Designing a minibinder against an N-acetyltransferase

The target is an N-acetyltransferase from Actinomycetes: MVEVRRAVVDDAAELVRLRGLMLRAMGIGEPGVDDWQPVALRSLRDRLAEPDGSLAAFVVDQPAGPGDRPVDPADAPAGPPRLAACVVGVVERRLGTPDNPSGEIGYVFNVSTDPGYRRRGYSRALMAALLGWYRERGIVVVDLVATADGEPLYRSMGFEASALPLMHLTLAADPAGVRS

The starting binder is: MKFSELSEEEQEEYIRELERSMKNFSISFYSYFAKKKDDDDDDDDSDEDAELFKDYQEEIEEVDALFKEFVAEQDDETYENFMDVLFDLVAEFN

Here is the predicted structure of the unmutated complex.
């Protein structure tokens, strides 16, 4: 049985580490360029600390192993155990509709897994825990973005493909606004 | 959902969908690393990329083996074993 727990503020650094690994595996960002992480860490700590906040993360701790234990007590690892995997979800407040009058919609971000802890069924366990949190909160619509290749997998959890494509626009800073 | 709860026609179609997903993921994965090899610097990144490539390649091979077992048995146990590993591979790439 996979032991999933809800993340706390002190897990934020590990959540950022795992997300960095996931983004790099997807080809996002430059190797060794991590200047986004301190900003992301502060934001995540603040959101995890919000009472009844709109962000939840679920995690799997790395199991204790015999492998990398130091033989010298002065070299023993300090701090909490590292994470093996995580999932993050948020609640967005949009405009209400007849089917969802509050306009509250869950959004699920990518599962992030430490490379040494893949192939253990953690992703399905994490998703189940996060979807459980949405249910407890009364959220009836949950969205994610998936590749076409991932769609049949998410259908096994009850997701349905949207008929409408997501559109993006990147807004650049006004050149006059940055004149020096 | 349980695989055994699908009709025979639904099971056949879902197996075909899963096979397409696996094959397309493999194609995208190998295309990404072939393209990265052409464009990358030669130094420190090549060792990390080689380890990452090997880790994902092993995972893809395990998914393929589990899929063959699932298709041979077509029961809920082999389905769940396959889906656990396939989902771990794919869920990262939303």
């Amino acid at each position: 049985m996979v032991e999933v727990r809800r993340a706390v503020v002190d897990d934020a650094a590990e959540l950022v580490r795992l997300r960095g690994l996931m983004l790099r595996a997807m080809g996002i960002g430059e190797p060794g360029v991590d200047d986004w992480q301190p900003v992301a860490l502060r934001s995540l700590r603040d959101r995890l600390a919000e009472p009844d906040g709109s962000l939840a993360a679920f995690v799997v701790d790395q199991p204790a192993g015999p492998g990398d234990r130091p033989v010298d007590p002065a070299d023993a690892p300090a701090g909490p155990p590292r994470l093996a995997a995580c999932v993050v979800g948020v609640v967005e407040r949009r405009l209400g509709t007849p089917d969802n009058p509050s306009g509250e919609i869950g959004y699920v971000f990518n599962v992030s897994t430490d490379p040494g802890y893949r192939r253990r069924g953690y992703s399905r366990a994490l998703m189940a825990a996060l979807l459980g949190w949405y249910r407890e909160r009364g959220i009836v619509v949950v969205d994610l973005v998936a590749t076409a290749d991932g769609e049949p997998l998410y259908r096994s959890m009850g997701f349905e493909a949207s008929a409408l494509p997501l559109m993006h626009l990147t807004l650049a800073a006004d050149p006059a606004g940055v004149r020096s | 959902m349980k695989f055994s709860e699908l009709s025979e026609e639904e099971q056949e179609e879902y197996i075909r969908e899963l096979e397409r997903s696996m094959k397309n993921f493999s194609i995208s994965f190998y295309s990404y690393f072939a393209k990265k090899k052409d464009d990358d610097d030669d130094d420190d990144d090549s060792d990390e990329d080689a380890e990452l490539f090997k880790d994902y390649q092993e995972e893809i091979e395990e998914v393929d083996a589990l899929f063959k077992e699932f298709v041979a048995e077509q029961d809920d146990e082999t389905y769940e074993n396959f889906m656990d590993v396939l989902f771990d591979l794919v869920a990262e790439f939303n």

Every structure and every effect on binding described here is computed, not measured.

1. Q: The starting binder is the first template, the design each round must beat. What does S21A, in its helix 1, do? A: Computed binding stays about the same, so the template stands. Alanine still rests against target D149 but loses serine's hydrogen bond to that residue's backbone, and binder F93 loses contact with target M26. The hydrogen bond appears dispensable.

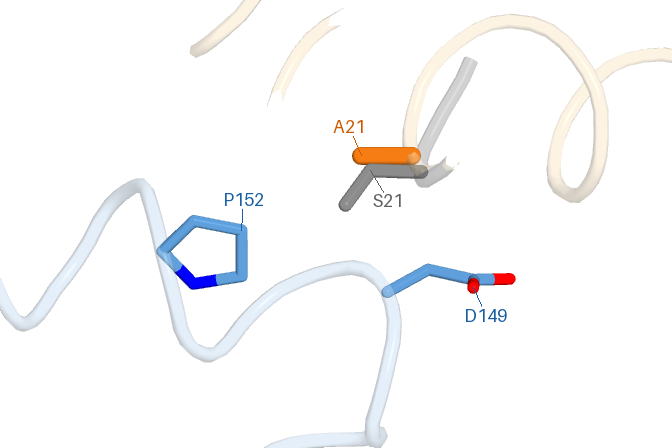
S21A, with the old side chain in gray, the new one in orange, and target D149 and P152 in blue. Here and below, any dashes link polar atoms that lie close in one sampled model; a bond that most other predictions lack is treated as absent in the text.

2. Q: How does E59L, in helix 2, fare? A: It is predicted to weaken binding greatly. Glutamate lies against target R118 and R119 and forms a salt bridge with R118, whereas leucine keeps only the R119 contact. Other contacts shift too, but removing a negative charge beside these arginines is the likely cost.

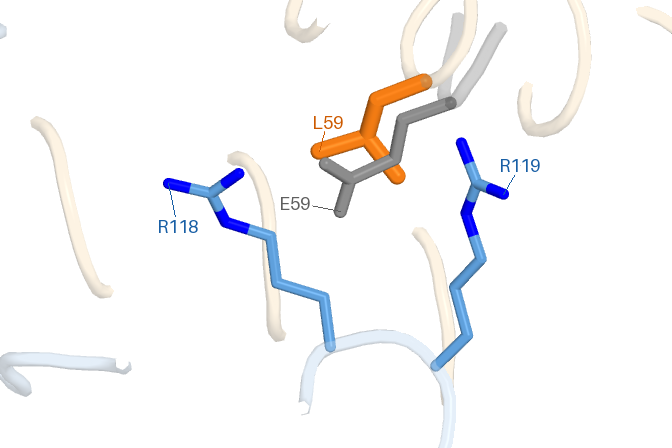
E59L beside target R118 and R119.

3. Q: What if L89A shortens a side chain in helix 3? A: The result is a large predicted loss. Leucine only grazes target R118, yet the variant cannot be placed reliably on the target. The contacts do not explain this; perhaps leucine supports the binder's own fold.

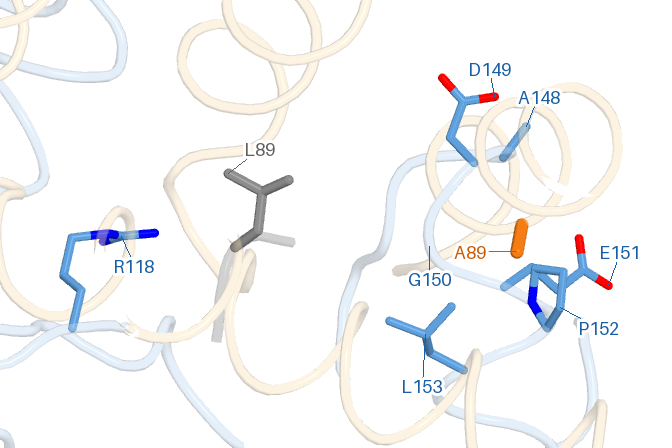
L89A laid onto the template's pose, with target R118 and A148 through L153.

4. Q: What comes of the neighboring swap, D88V? A: Computed binding goes down sharply. Aspartate hydrogen-bonds to the target backbone from R119 through S123, and to the S123 side chain. Valine's side chain can make no such bonds, which probably explains why no dependable complex emerges.

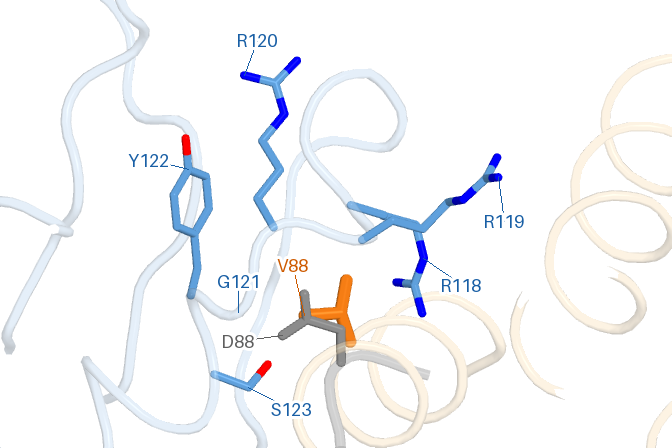
D88V overlaid on the template's pose, with target R118 through S123.

5. Q: How does a polar side chain, L89S, do in helix 3? A: It is expected to hurt badly, and the binder's placement becomes uncertain. With both alanine and serine disfavored, leucine's nonpolar bulk seems to matter more than its faint contact with target R118 suggests.

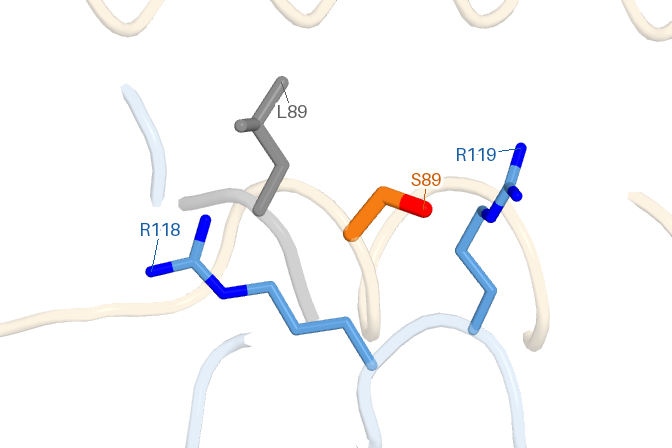
L89S with target R118 and R119.

6. Q: What happens when E59D+D88E changes the lengths of acids in helices 2 and 3? A: The pair is predicted to weaken binding. Binder D59 forms salt bridges with target R118 and R119. Binder E88 lies against target R118 and S123, but of aspartate's hydrogen bonds it keeps only that to the R119 backbone. Binder E17 also loses its salt bridge to target R155. Neither swap can be blamed alone.

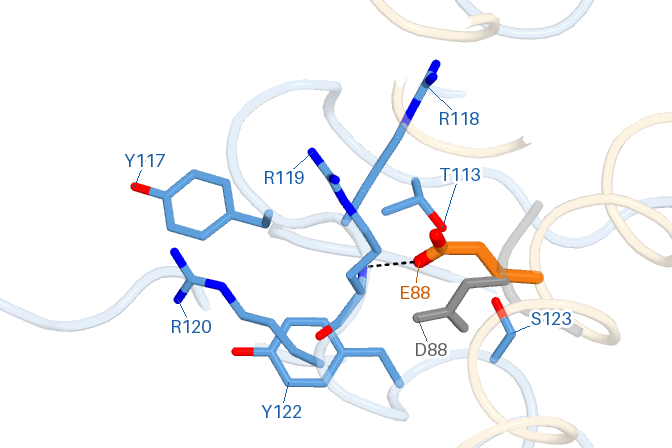
D88E among target residues including R118, R119 and S123.

7. Q: What does F93W do in the binder's C-terminal tail? A: The calculation strongly disfavors it. Phenylalanine sits against target M26, while the tryptophan variant has no trustworthy position on the target. The larger ring may not fit.

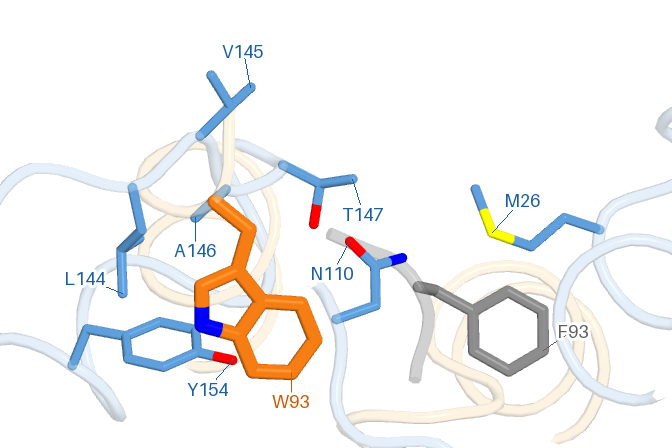
F93W laid onto the template's pose, with target M26, N110, V145 and Y154.

8. Q: Does an acid in helix 1, S21D, help or hurt? A: It is expected to hurt greatly, leaving the binding arrangement unresolved. Serine touches target D149, so aspartate would bring like charges together. Since alanine is tolerated, repulsion or crowding is a likelier cause than the lost serine hydrogen bond.

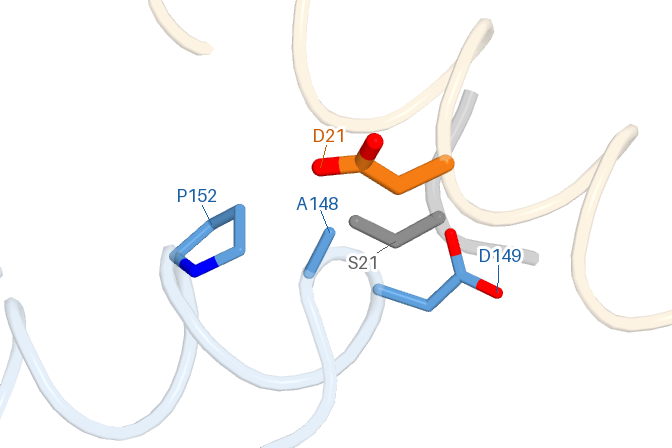
S21D overlaid on the template's pose, with target A148, D149 and P152.

9. Q: One turn along helix 1, what is the effect of F25L? A: Computed binding falls steeply, and the variant cannot be positioned with confidence. Phenylalanine only brushes target D149, so the contacts offer little explanation. Its ring may help hold the binder's helices together.

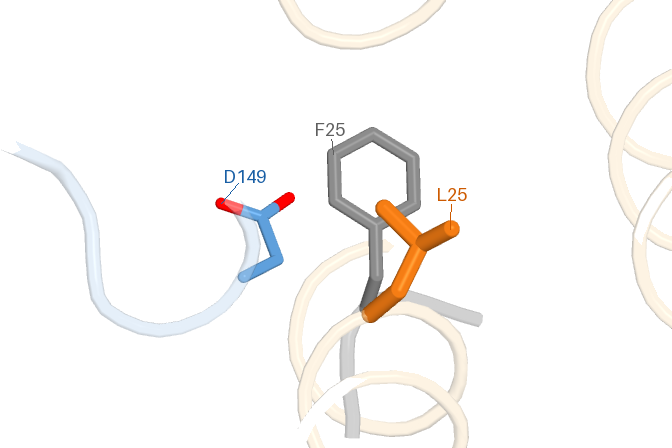
F25L near target D149.

10. Q: What about F25V+E80I, in helices 1 and 3? A: This brings a large predicted loss, with no reliable complex. Isoleucine cannot keep glutamate's salt bridge to target R124, and valine removes the ring near target D149. Round 9 suggests that losing the ring could suffice, so the cost of E80I is unknown.

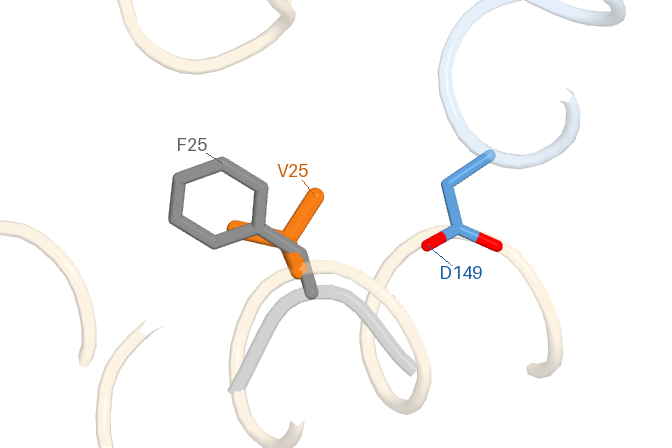
F25V laid onto the template's pose, with target D149.

11. Q: How does E62K+D84S, in helices 2 and 3, compare with the template? A: Binding is predicted to be far weaker, and its geometry is uncertain. In the template, binder E62 forms a salt bridge with target R119, while binder D84 pairs with target R124 and touches G121. Reversing one charge and removing the other probably suits this basic surface poorly, though their shares cannot be separated.

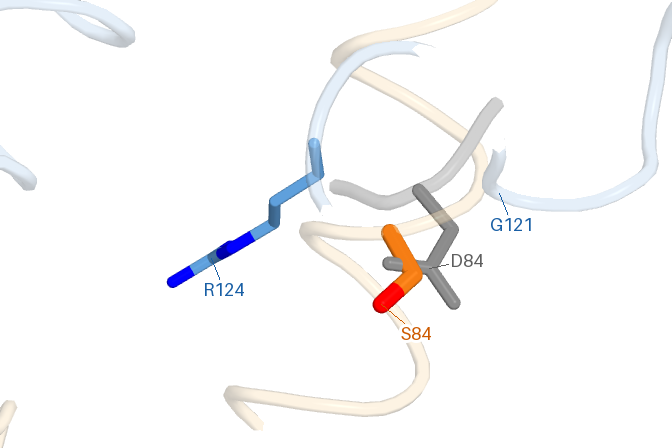
D84S with target G121 and R124.

12. Q: What does D45Q do in the binder's acidic loop? A: Predicted binding is essentially unchanged, and the swap is not kept. Glutamine touches target P31 as aspartate does, so this contact appears not to need a charge.

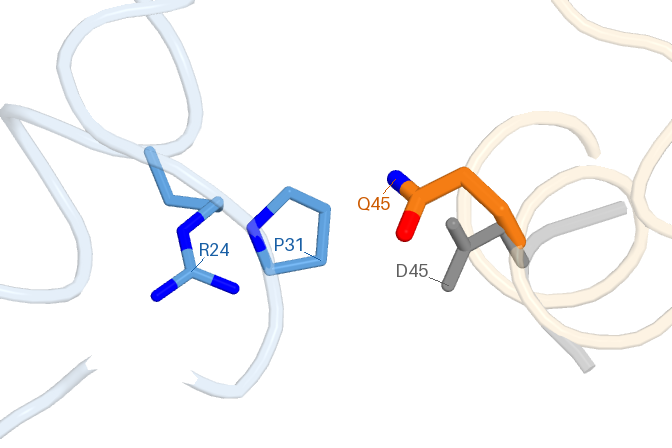
D45Q with target R24 and P31.

13. Q: What follows from larger side chains in helices 1 and 3, S21K+M83W? A: The pair is heavily disfavored by the calculation, which finds no convincing placement. Serine had bonded to the backbone of target D149, and methionine had nestled against target R124 and L153. Either replacement might crowd the interface.

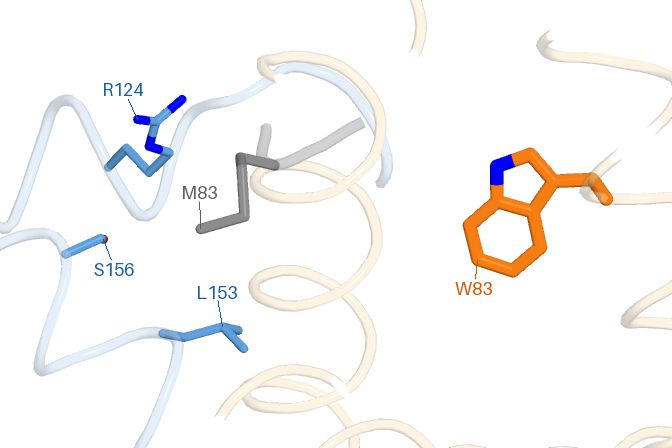
M83W overlaid on the template's pose, with target R124, L153 and S156.

14. Q: How does N24S+D88E, in helices 1 and 3, fare? A: It is predicted to strengthen binding and becomes the template. Binder S24 keeps asparagine's hydrogen bond to target D149. Binder E88 again gives up most of aspartate's hydrogen bonds, keeping that to the target R119 backbone and leaning on R118 and S123. Binder F87 gains contact with target S123 and M127, and binder Y32 with target M26. This added packing may explain the gain, but D88E also belongs to the disfavored pair in round 6, and neither swap earns the credit alone.

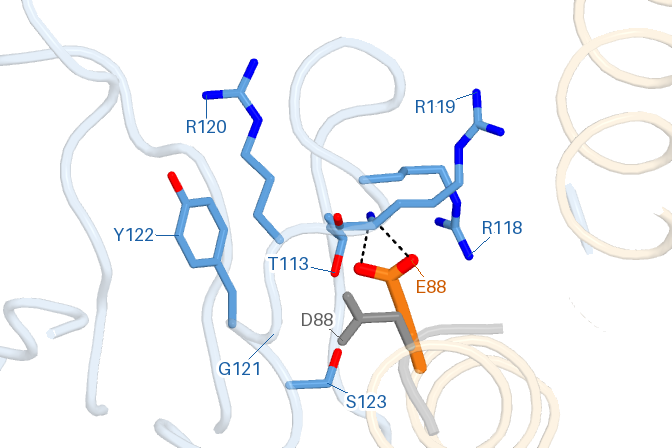
D88E with target T113 and R118 through S123.

15. Q: What if E80D shortens an acid in helix 3? A: Computed binding goes up, and the swap joins the template. Aspartate retains the salt bridge to target R124 and adds a backbone hydrogen bond with it, although binder Y32 no longer rests against target G27. The shorter acid may seat the arginine better.

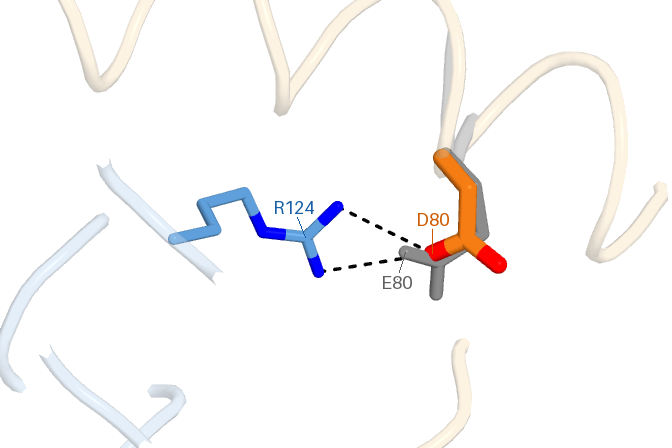
E80D beside target R124.

16. Q: What is the effect of Y32A+E88I, in helices 1 and 3? A: A large predicted loss follows, with no dependable bound structure. In the template, Y32 touches target M26 and hydrogen-bonds to the M26 and G27 backbone, while E88 forms a salt bridge with target R118 and bonds to the R119 backbone. Neither new side chain can supply those polar links, and either loss could be responsible.

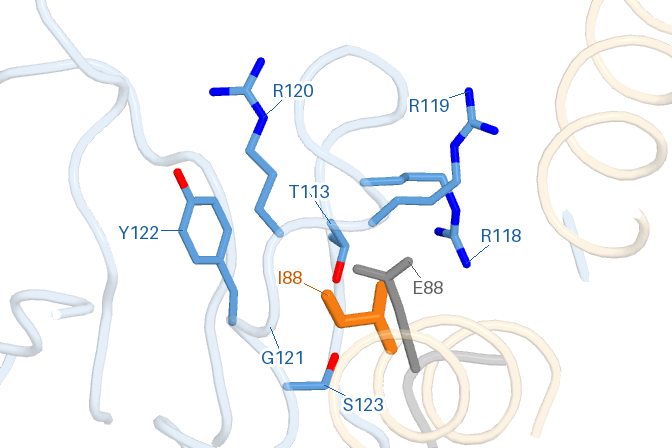
E88I laid onto the template's pose, with target T113 and R118 through S123.

17. Q: How does an aromatic ring, L86F, do in helix 3? A: It is expected to help and is carried forward. Phenylalanine lies against target L153, as leucine did, and binder K36 gains a hydrogen bond to the backbone of target R24. The broader ring may cover the nonpolar patch more fully.

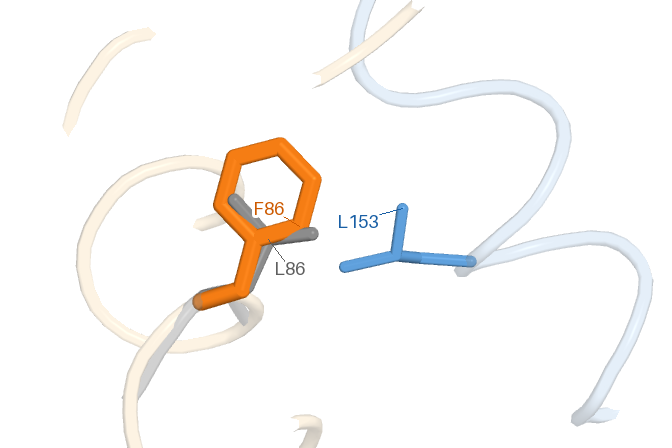
L86F beside target L153.

The best design carries N24S+E80D+L86F+D88E. It has a confidently modelled interface and is predicted to bind far better than the start.

Its sequence is: MKFSELSEEEQEEYIRELERSMKSFSISFYSYFAKKKDDDDDDDDSDEDAELFKDYQEEIEEVDALFKEFVAEQDDETYDNFMDVFFELVAEFN

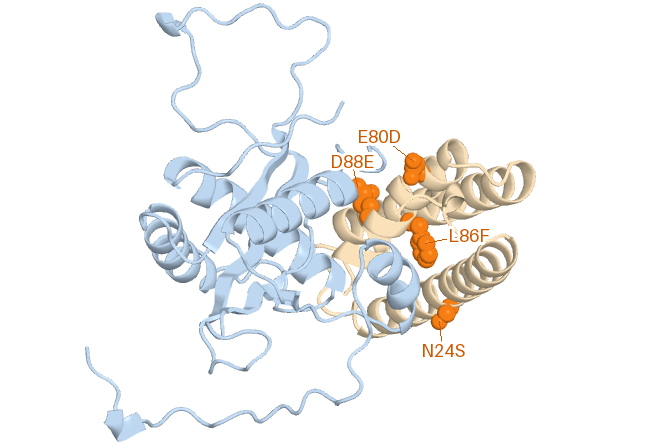
The final complex, with the target in pale blue, the binder in pale orange and the changed side chains as orange spheres.

What does this target want from a binder? The predictions favor acids facing target R118, R119 and R124, supplied by binder E59, E62, D80, D84, E88 and E92. They also favor nonpolar packing around target L153, from binder M83, F86, F87 and V90 in helix 3. Near target D149, small uncharged residues suit the binder: serine or alanine at 21, and serine at 24, tested only alongside D88E.

The calculations argue for keeping binder F25 and L89 despite their slight initial contacts, and phenylalanine over tryptophan at 93. They disfavor nonpolar replacements at binder positions 59 and 88, and aspartate at 21. On the weaker evidence of paired swaps, they also caution against removing Y32, removing the acids at 62, 80 and 84, or enlarging positions 21 and 83.